# Designing a minibinder against the ATP synthase epsilon subunit

The epsilon subunit of ATP synthase F1 from the Patescibacteria group posed a problem of mixed chemistry. On the strands and loops of the binding site, nonpolar side chains such as valine and leucine lay close to charged groups and exposed backbone. A binder had to cover the former without stranding the latter, which give up hydrogen bonds to water when buried. All structures and changes in binding described here came from computation, not experiment.

Target sequence: MQINIVKVHGILWSGEADSVTVPAVEGELTVLPHHVPLVTALNHGRLVVKKDSKEIFTHDVDGGVLEVTEKSVTMLL

Starting 94-residue minibinder: MRRLTTEEIFEIVRRRYPDAELARLPSGRPVVRVEIDDIVIAIITAGDEITFVAGRIDDDDGGEEGAVRYLRARRDPAAEIYAAIDEAVEEVRQ

Structure prediction before any mutation:
């Protein structure tokens, strides 16, 4: 599953992962492969990317947008 | 009330900020990018809301200073968009 985490000044993190957990407006959301397409706002909280049962990237989120497509997951922070 | 597309927002923003760009996220989704001094604002639609994400250009490796604002356009979309940009800039400067 391709993850793209971007800020206004460039890419914060990009890579393949098994899951990403984000603080979405409805609550904490874990995106797995084959998740239905989705666009939603992010709340204040912590973003966690996992691969092979390991947290490979974490970041504190103040807000932003999550976009899930058939090909990738993109977050603009 | 009719939803604005990112392209329509770009035309509105470009009238006040001629250097604004229509860029794309890695997914291909369009985003309006505008620079004001050392601050960048990215503008993107999500449903009925317009999201403004602002931060400093020279922010090193995921700096934490930034602002996020949400706007549901109503009667005067241009004035409301310009106000949201101004507010996001002011918040980053704090």
């Amino acid at each position: 599953m391709q993850i793209n985490i971007v800020k206004v000044h460039g890419i914060l993190w990009s890579g393949e992962a098994d899951s990403v957990t984000v603080p979405a407006v409805e609550g904490e959301l874990t995106v797995l492969p084959h998740h239905v397409p989705l666009v939603t706002a992010l709340n204040h909280g912590r973003l966690v990317v996992k691969k092979d049962s390991k947290e490979i990237f974490t970041h504190d989120v103040d807000g932003g947008v999550l976009e899930v497509t058939e090909k990738s997951v993109t977050m603009l922070l | 009330m009719r939803r604005l597309t990112t392209e329509e927002i770009f035309e509105i923003v470009r009238r006040r900020y001629p250097d604004a760009e229509l860029a794309r996220l890695p997914s291909g989704r369009p985003v309006v990018r505008v620079e004001i001094d050392d601050i960048v604002i990215a503008i993107i639609t999500a449903g009925d809301e317009i999201t403004f994400v602002a931060g400093r250009i020279d922010d090193d490796d995921g700096g934490e200073e930034g602002a996020v604002r949400y706007l549901r356009a109503r009667r005067d979309p241009a004035a409301e968009i310009y106000a949201a940009i101004d507010e996001a800039v002011e918040e980053v400067r704090q």

Each variant was made from the best design so far, called the baseline, and compared with it.

## The loop near target E67 and the binder's sheet

The first variant combined P26->I and R29->K. Binder P26, in the loop after the first strand, rested on target N4 and V6, while R29, on the second strand, formed a salt bridge with target E67. Predicted binding was far weaker, and the starting design was kept. No reliable bound arrangement emerged. Losing proline's rigid ring may have unsettled the loop, but this variant could not separate the two mutations.

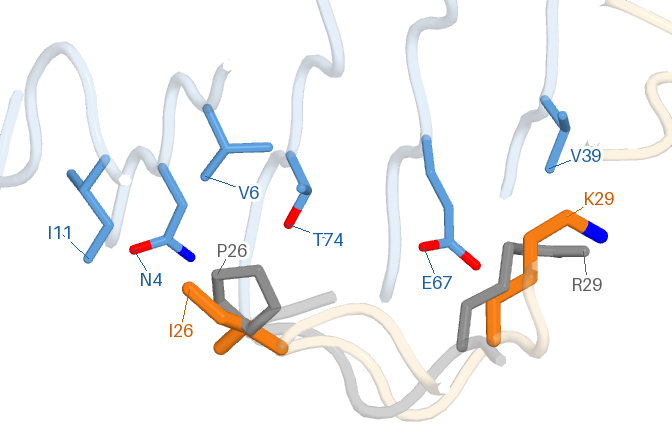
P26->I and R29->K near target N4, V6 and E67, with old side chains in gray, new ones in orange and target residues in blue. Dashes in these pictures mark polar contacts in a single prediction; a bond that most other predictions lack is treated as absent in the text.

V53->R and V68->L altered the binder's fourth and fifth strands, where V53 lay against target V8 and L76, and V68 against target G63. Predicted binding hardly moved, so neither was adopted. L68 kept its predecessor's contact. R53 left V8 but lay along target G63, G64, L76 and L77 and hydrogen-bonded to the backbone of D62, which may have compensated.

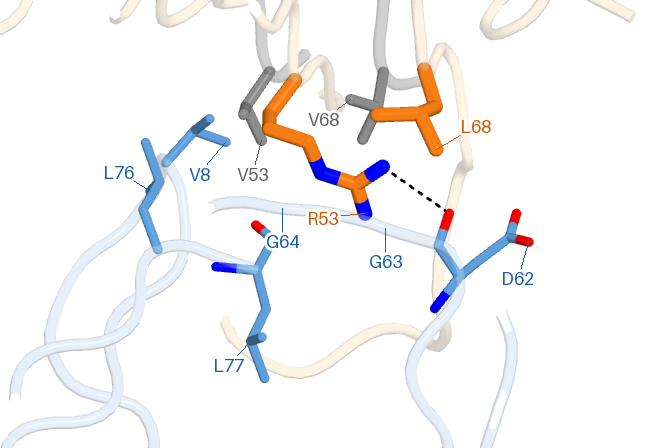
V53->R with target V8, D62, G63, G64, L76 and L77.

Next came R29->D and Y70->F. Binder R29 paired with target E67, and Y70, on the fifth strand, grazed target A41, L42, G63 and G64. The pair weakened predicted binding and was dropped. The model found no dependable pose. Placing one carboxylate beside another was a plausible cause, although the tyrosine hydroxyl disappeared at the same time.

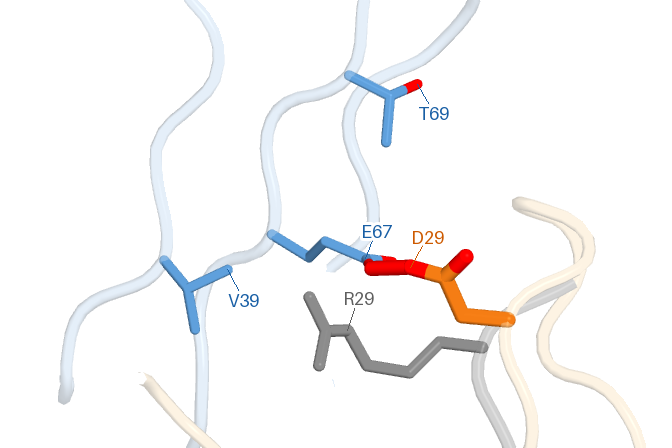
R29->D with target V39, E67 and T69.

A42->M and I44->V both fell on the binder's third strand. A42 scarcely reached target V8 and L76, whereas I44 sat against target V65. Predicted binding was stronger, and this became the baseline. M42 now packed against both V8 and L76, and V44 still met V65. Elsewhere, binder A46 gained contact with target T40, and Y70 a hydrogen bond to the backbone of target G64. Methionine probably filled space that alanine had left empty, while the smaller valine may have let the sheet settle.

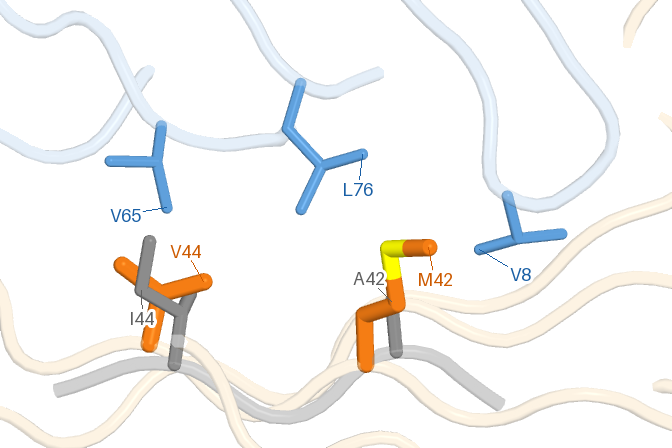
A42->M and I44->V with target V8, V65 and L76.

## The polar contacts and their neighbors

R29->K was then paired with G63->Q. Binder R29 touched target V39 as well as bridging to E67, and the binder's G63, in a loop, made a backbone hydrogen bond to target K7. Predicted binding was essentially unchanged, and the baseline stood. K29 lay against E67 without the salt bridge, Q63 had no lasting contact, and binder A46 picked up target V39. Neither polar link seemed indispensable, which made P26->I the likelier cause of the first variant's loss.

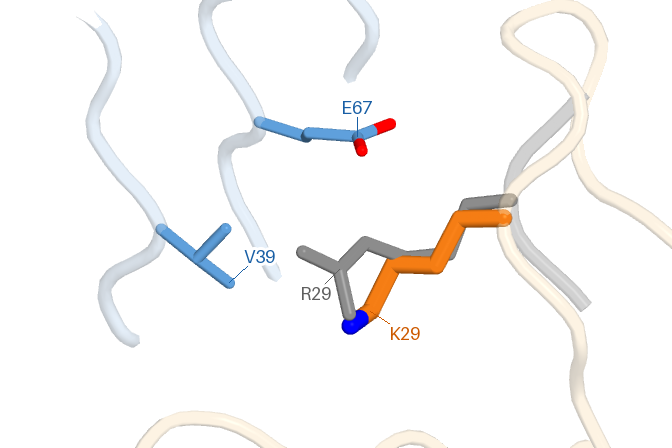
R29->K with target V39 and E67.

Two conservative mutations followed, T45->S and E64->D. On the third strand, T45 brushed target V39, and the binder's loop residue E64 brushed target K7, H59 and D60. They made no appreciable difference to predicted binding and were not kept. Neither shorter side chain held a contact, suggesting that these glancing ones had contributed little.

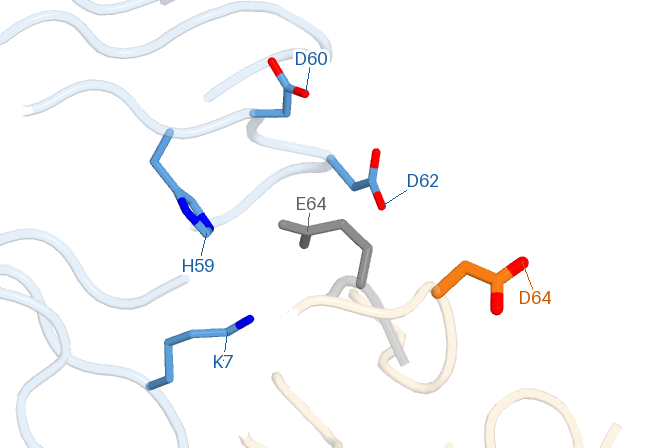
E64->D with target K7, H59, D60 and D62.

One variant joined R29->A, V44->I, A46->V and V68->P. The old residues touched target V39 and E67 (R29), V65 (V44), T40 (A46) and G63 (V68). Predicted binding weakened, leaving the baseline in place. A29 only skimmed E67, and binder V53 lost target V8. I44 stayed on V65, V46 spread across target V39, T40 and V65, and P68 reached target D62 and G63. The lost charge, added bulk or a proline within a strand could each have outweighed those new contacts.

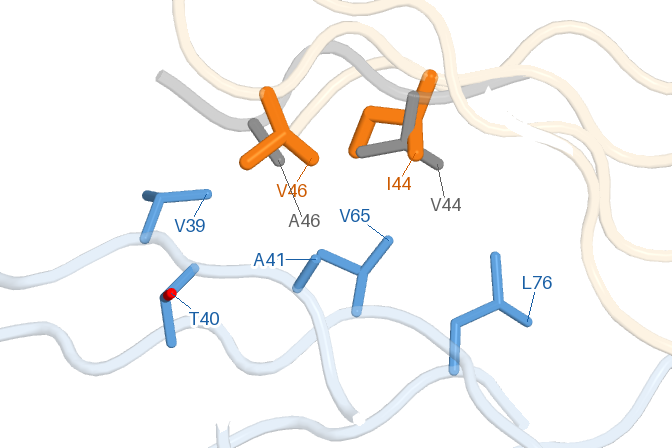
A46->V and V44->I with target V39, T40, A41, V65 and L76.

## The third strand and the rim of the site

V40->N and G47->S introduced polar side chains. Binder V40, on the third strand, rested on target V8, and G47, in the following loop, lightly touched target V39. The outcome was weaker predicted binding, and both were discarded. Yet N40 still met V8 and hydrogen-bonded to its backbone, while S47 bonded to the backbone of V39. Those bonds may not have repaid the cost of stripping water from polar groups and giving up a nonpolar partner for V8.

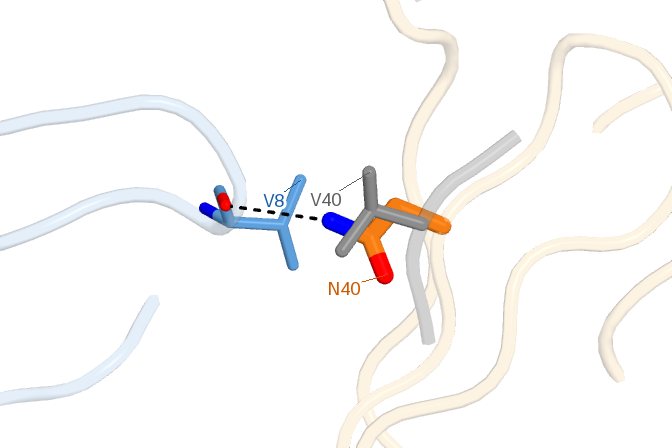
V40->N with target V8.

R56->K and Y70->V came next. Binder R56, on the fourth strand, was just within reach of target H9. Y70 lay on target A41 and hydrogen-bonded to the backbones of L42 and G64. Predicted binding stayed about level, and the baseline was retained. K56 still grazed H9, but V70 lost both bonds and kept only a faint contact with A41. Binder A46 shifted from target T40 to V39, and R29 left V39. The tyrosine's bonds apparently offered little net gain over bonds to water.

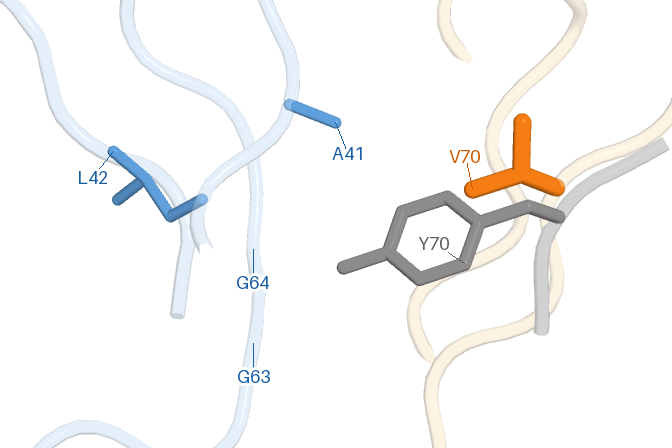
Y70->V with target A41, L42, G63 and G64.

V40->I was tried with E49->L. Binder V40 contacted target V8, and E49, on the fourth strand, had a marginal contact with target A41. Together they strengthened predicted binding and were carried forward. I40 reached target H9 as well as V8, while L49 remained marginal. Isoleucine's extra carbon probably improved the fit, though removing the glutamate's charge could also have helped.

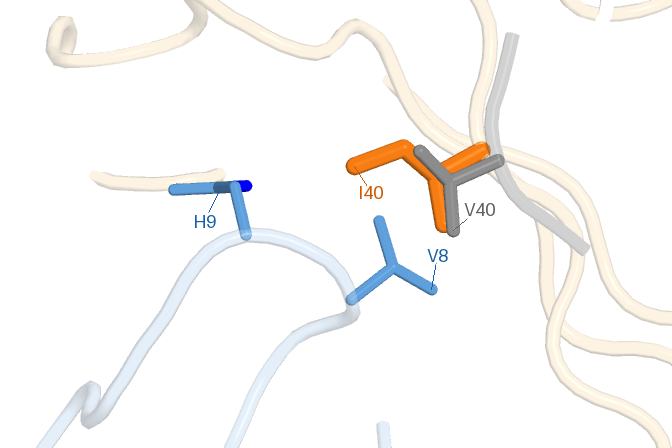
V40->I with target V8 and H9.

Another variant combined M42->Y, T45->V, A46->E and G63->D. Binder M42 covered target V8 and L76, T45 grazed V39, and A46 touched T40 and V65. The binder's G63 bonded to target K7. Predicted binding was comparable to the baseline's, so none was adopted. Y42 covered the same pair as methionine, suggesting room for a ring. E46 moved onto target V39, and V45 and D63 made no steady contact. Small gains and losses elsewhere, including binder E65 approaching the like-charged target D62, may have cancelled out.

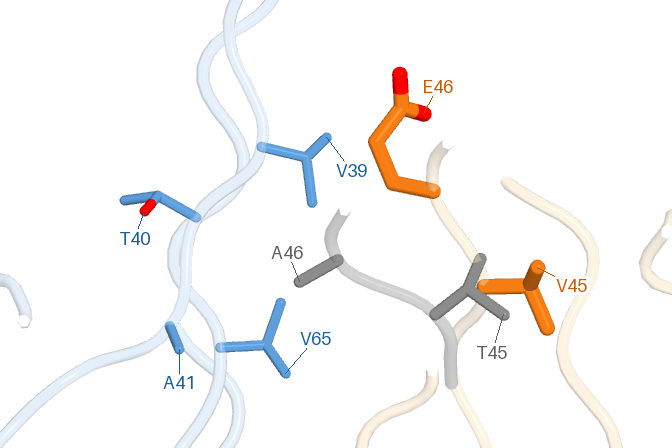
A46->E and T45->V with target V39, T40, A41 and V65.

## The binder's outer loops and second helix

A73->V changed a binder loop and E90->A the second helix, neither at a residue in steady contact with the target. Predicted binding was stronger, and the pair entered the baseline. The new residues also stayed clear of the target. Binder P26 gained target T74, A46 traded target T40 and V65 for V39, and T51 lost target G64. These shifts did not clearly explain the gain, which may have arisen within the binder's own fold.

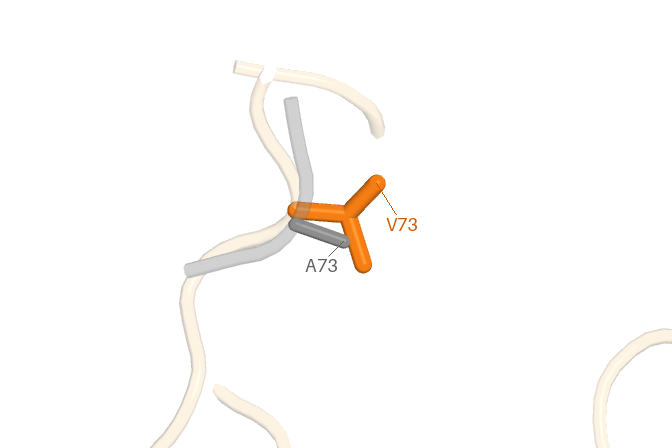
A73->V, with no target residue near enough to be drawn.

R2->I and I57->A were both loop mutations. Binder R2 had no persistent contact, and I57 only skimmed target H9. This variant took over as the baseline, with stronger predicted binding. I2 remained out of contact and A57 still skimmed H9, so the interface offered no explanation.

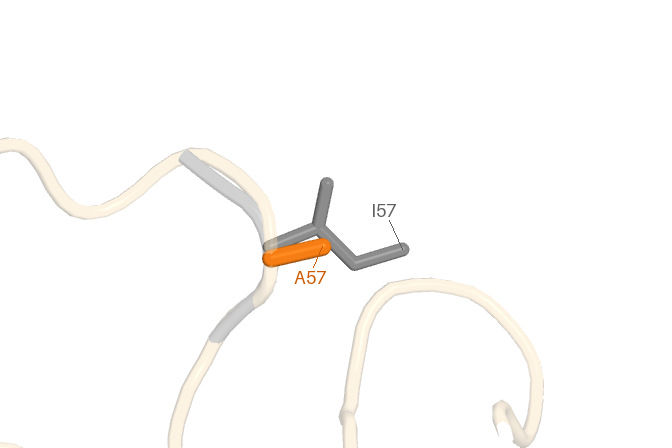
I57->A, with no target residue near enough to be drawn.

## The contacts around target E67 and L76

S27->N and R29->N changed both binder partners of target E67, the hydrogen-bonding loop serine and the salt-bridging arginine. Predicted binding became much weaker, and the variant was set aside. Both asparagines hydrogen-bonded to E67, and N27 touched target T74, but the charge pairing was gone. Binder L25 lost target T74 and L76, and V53 lost V8, although V44 gained L76 and R56 bonded to H9. The new side chains may have reached E67 at the expense of nearby nonpolar packing.

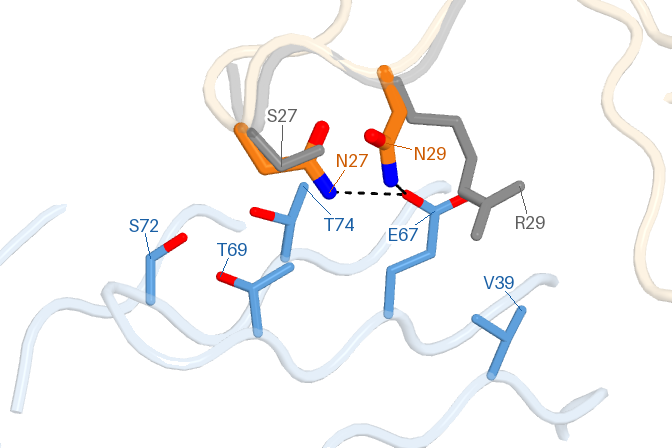
S27->N and R29->N with target V39, E67, T69, S72 and T74.

I40->V and V44->I restored two starting residues on the third strand, where I40 lay on target V8 and V44 on target V65. Predicted binding came out weaker, so I40 and V44 stayed. The partners were unchanged and the two mutations merely moved one carbon between positions. Where the bulk sat evidently mattered, in line with the earlier variants at both positions, though neither was tested alone.

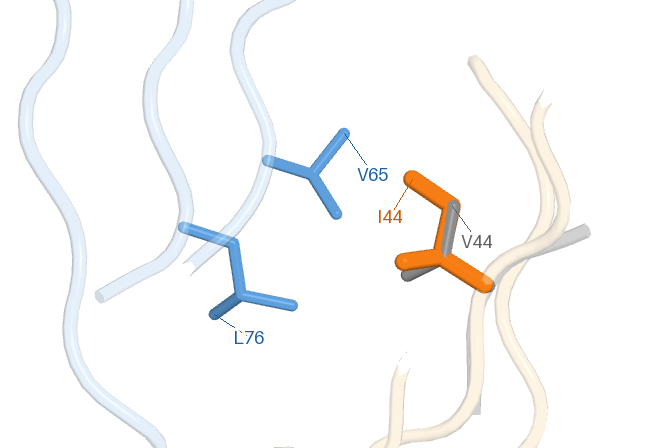
V44->I with target V65 and L76.

S27->H was combined with V53->L. Binder S27 hydrogen-bonded to target E67, and V53 packed against target V8 and L76. The baseline was kept, as predicted binding was far weaker. H27 gave up E67 for target K71, L53 slid from V8 toward L77, and binder P26 lost target V6. New contacts from binder R29 and I40 did not make up for this. Since arginine had been tolerated at position 53, enlarging S27 was the more suspect change, though leucine's branched shape might also have fitted poorly.

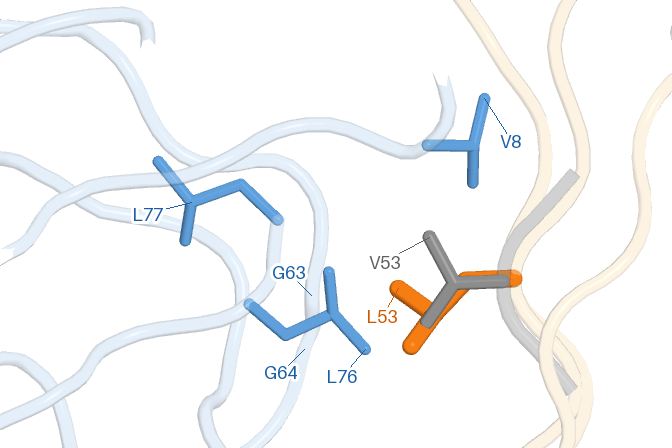
V53->L with target V8, G63, G64, L76 and L77.

## The binder's periphery

M1->H, E35->Q, I41->V and E64->D altered the N-terminus, the second and third strands and a loop, all at residues without steady target contacts. Predicted binding strengthened, and all four were kept. None of the replacements made a steady contact, but the binder's G63 regained its backbone hydrogen bond to target K7, which had lapsed in the baseline. That bond had seemed dispensable earlier, and E64->D had been part of a neutral variant, so the cause remained uncertain.

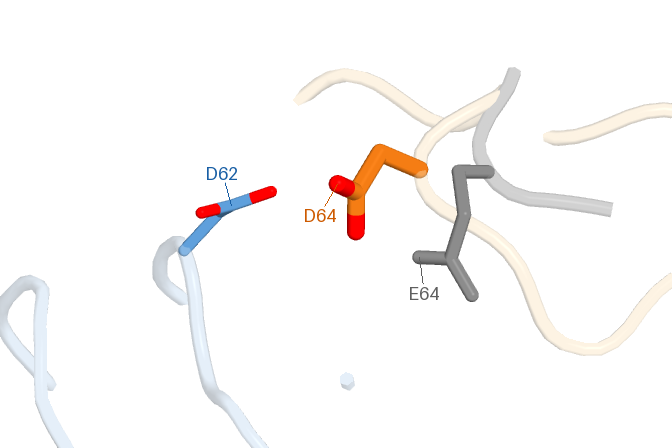
E64->D with target D62.

## What this target wants from a binder

That last variant was the best overall, with a confidently modelled interface and far stronger predicted binding than the starting design.

Final sequence: HIRLTTEEIFEIVRRRYPDAELARLPSGRPVVRVQIDDIIVMIVTAGDLITFVAGRADDDDGGDEGAVRYLRVRRDPAAEIYAAIDEAVAEVRQ

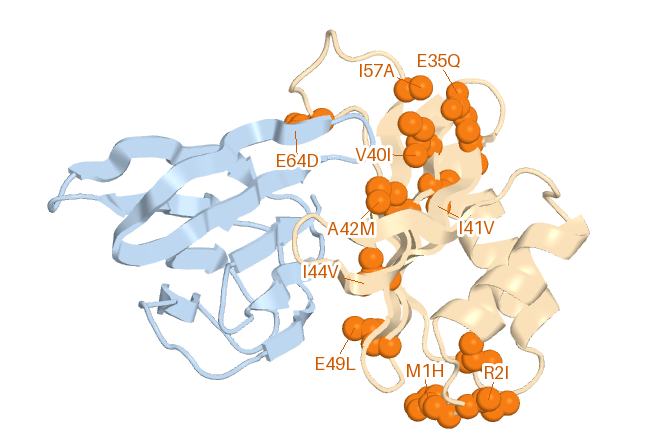
The final complex, with the target in pale blue, the binder in pale orange and side chains that differ from the start as orange spheres.

The predictions favored a fitted nonpolar surface over target V8, L76 and V65. Binder I40, M42 and V53 covered V8, with M42, V53 and L25 meeting L76, and V44 and T51 meeting V65. Position 42 suited a long nonpolar side chain, with tyrosine apparently tolerated, and isoleucine at 40 with valine at 44 fared better than the reverse.

Near target E67, the predictions favored proline at binder position 26, resting on target N4, V6 and T74, a small hydrogen-bonding serine at 27 and a long positive side chain at 29. Binder G63 and Y70 added hydrogen bonds but appeared replaceable, and several gains came from residues with little or no target contact.

The changes to avoid, each seen only alongside other mutations, were replacing P26, enlarging S27, putting a short neutral or acidic residue at 29, and making position 40 polar. New hydrogen bonds were no guarantee of stronger predicted binding, particularly when nonpolar packing was given up to make them.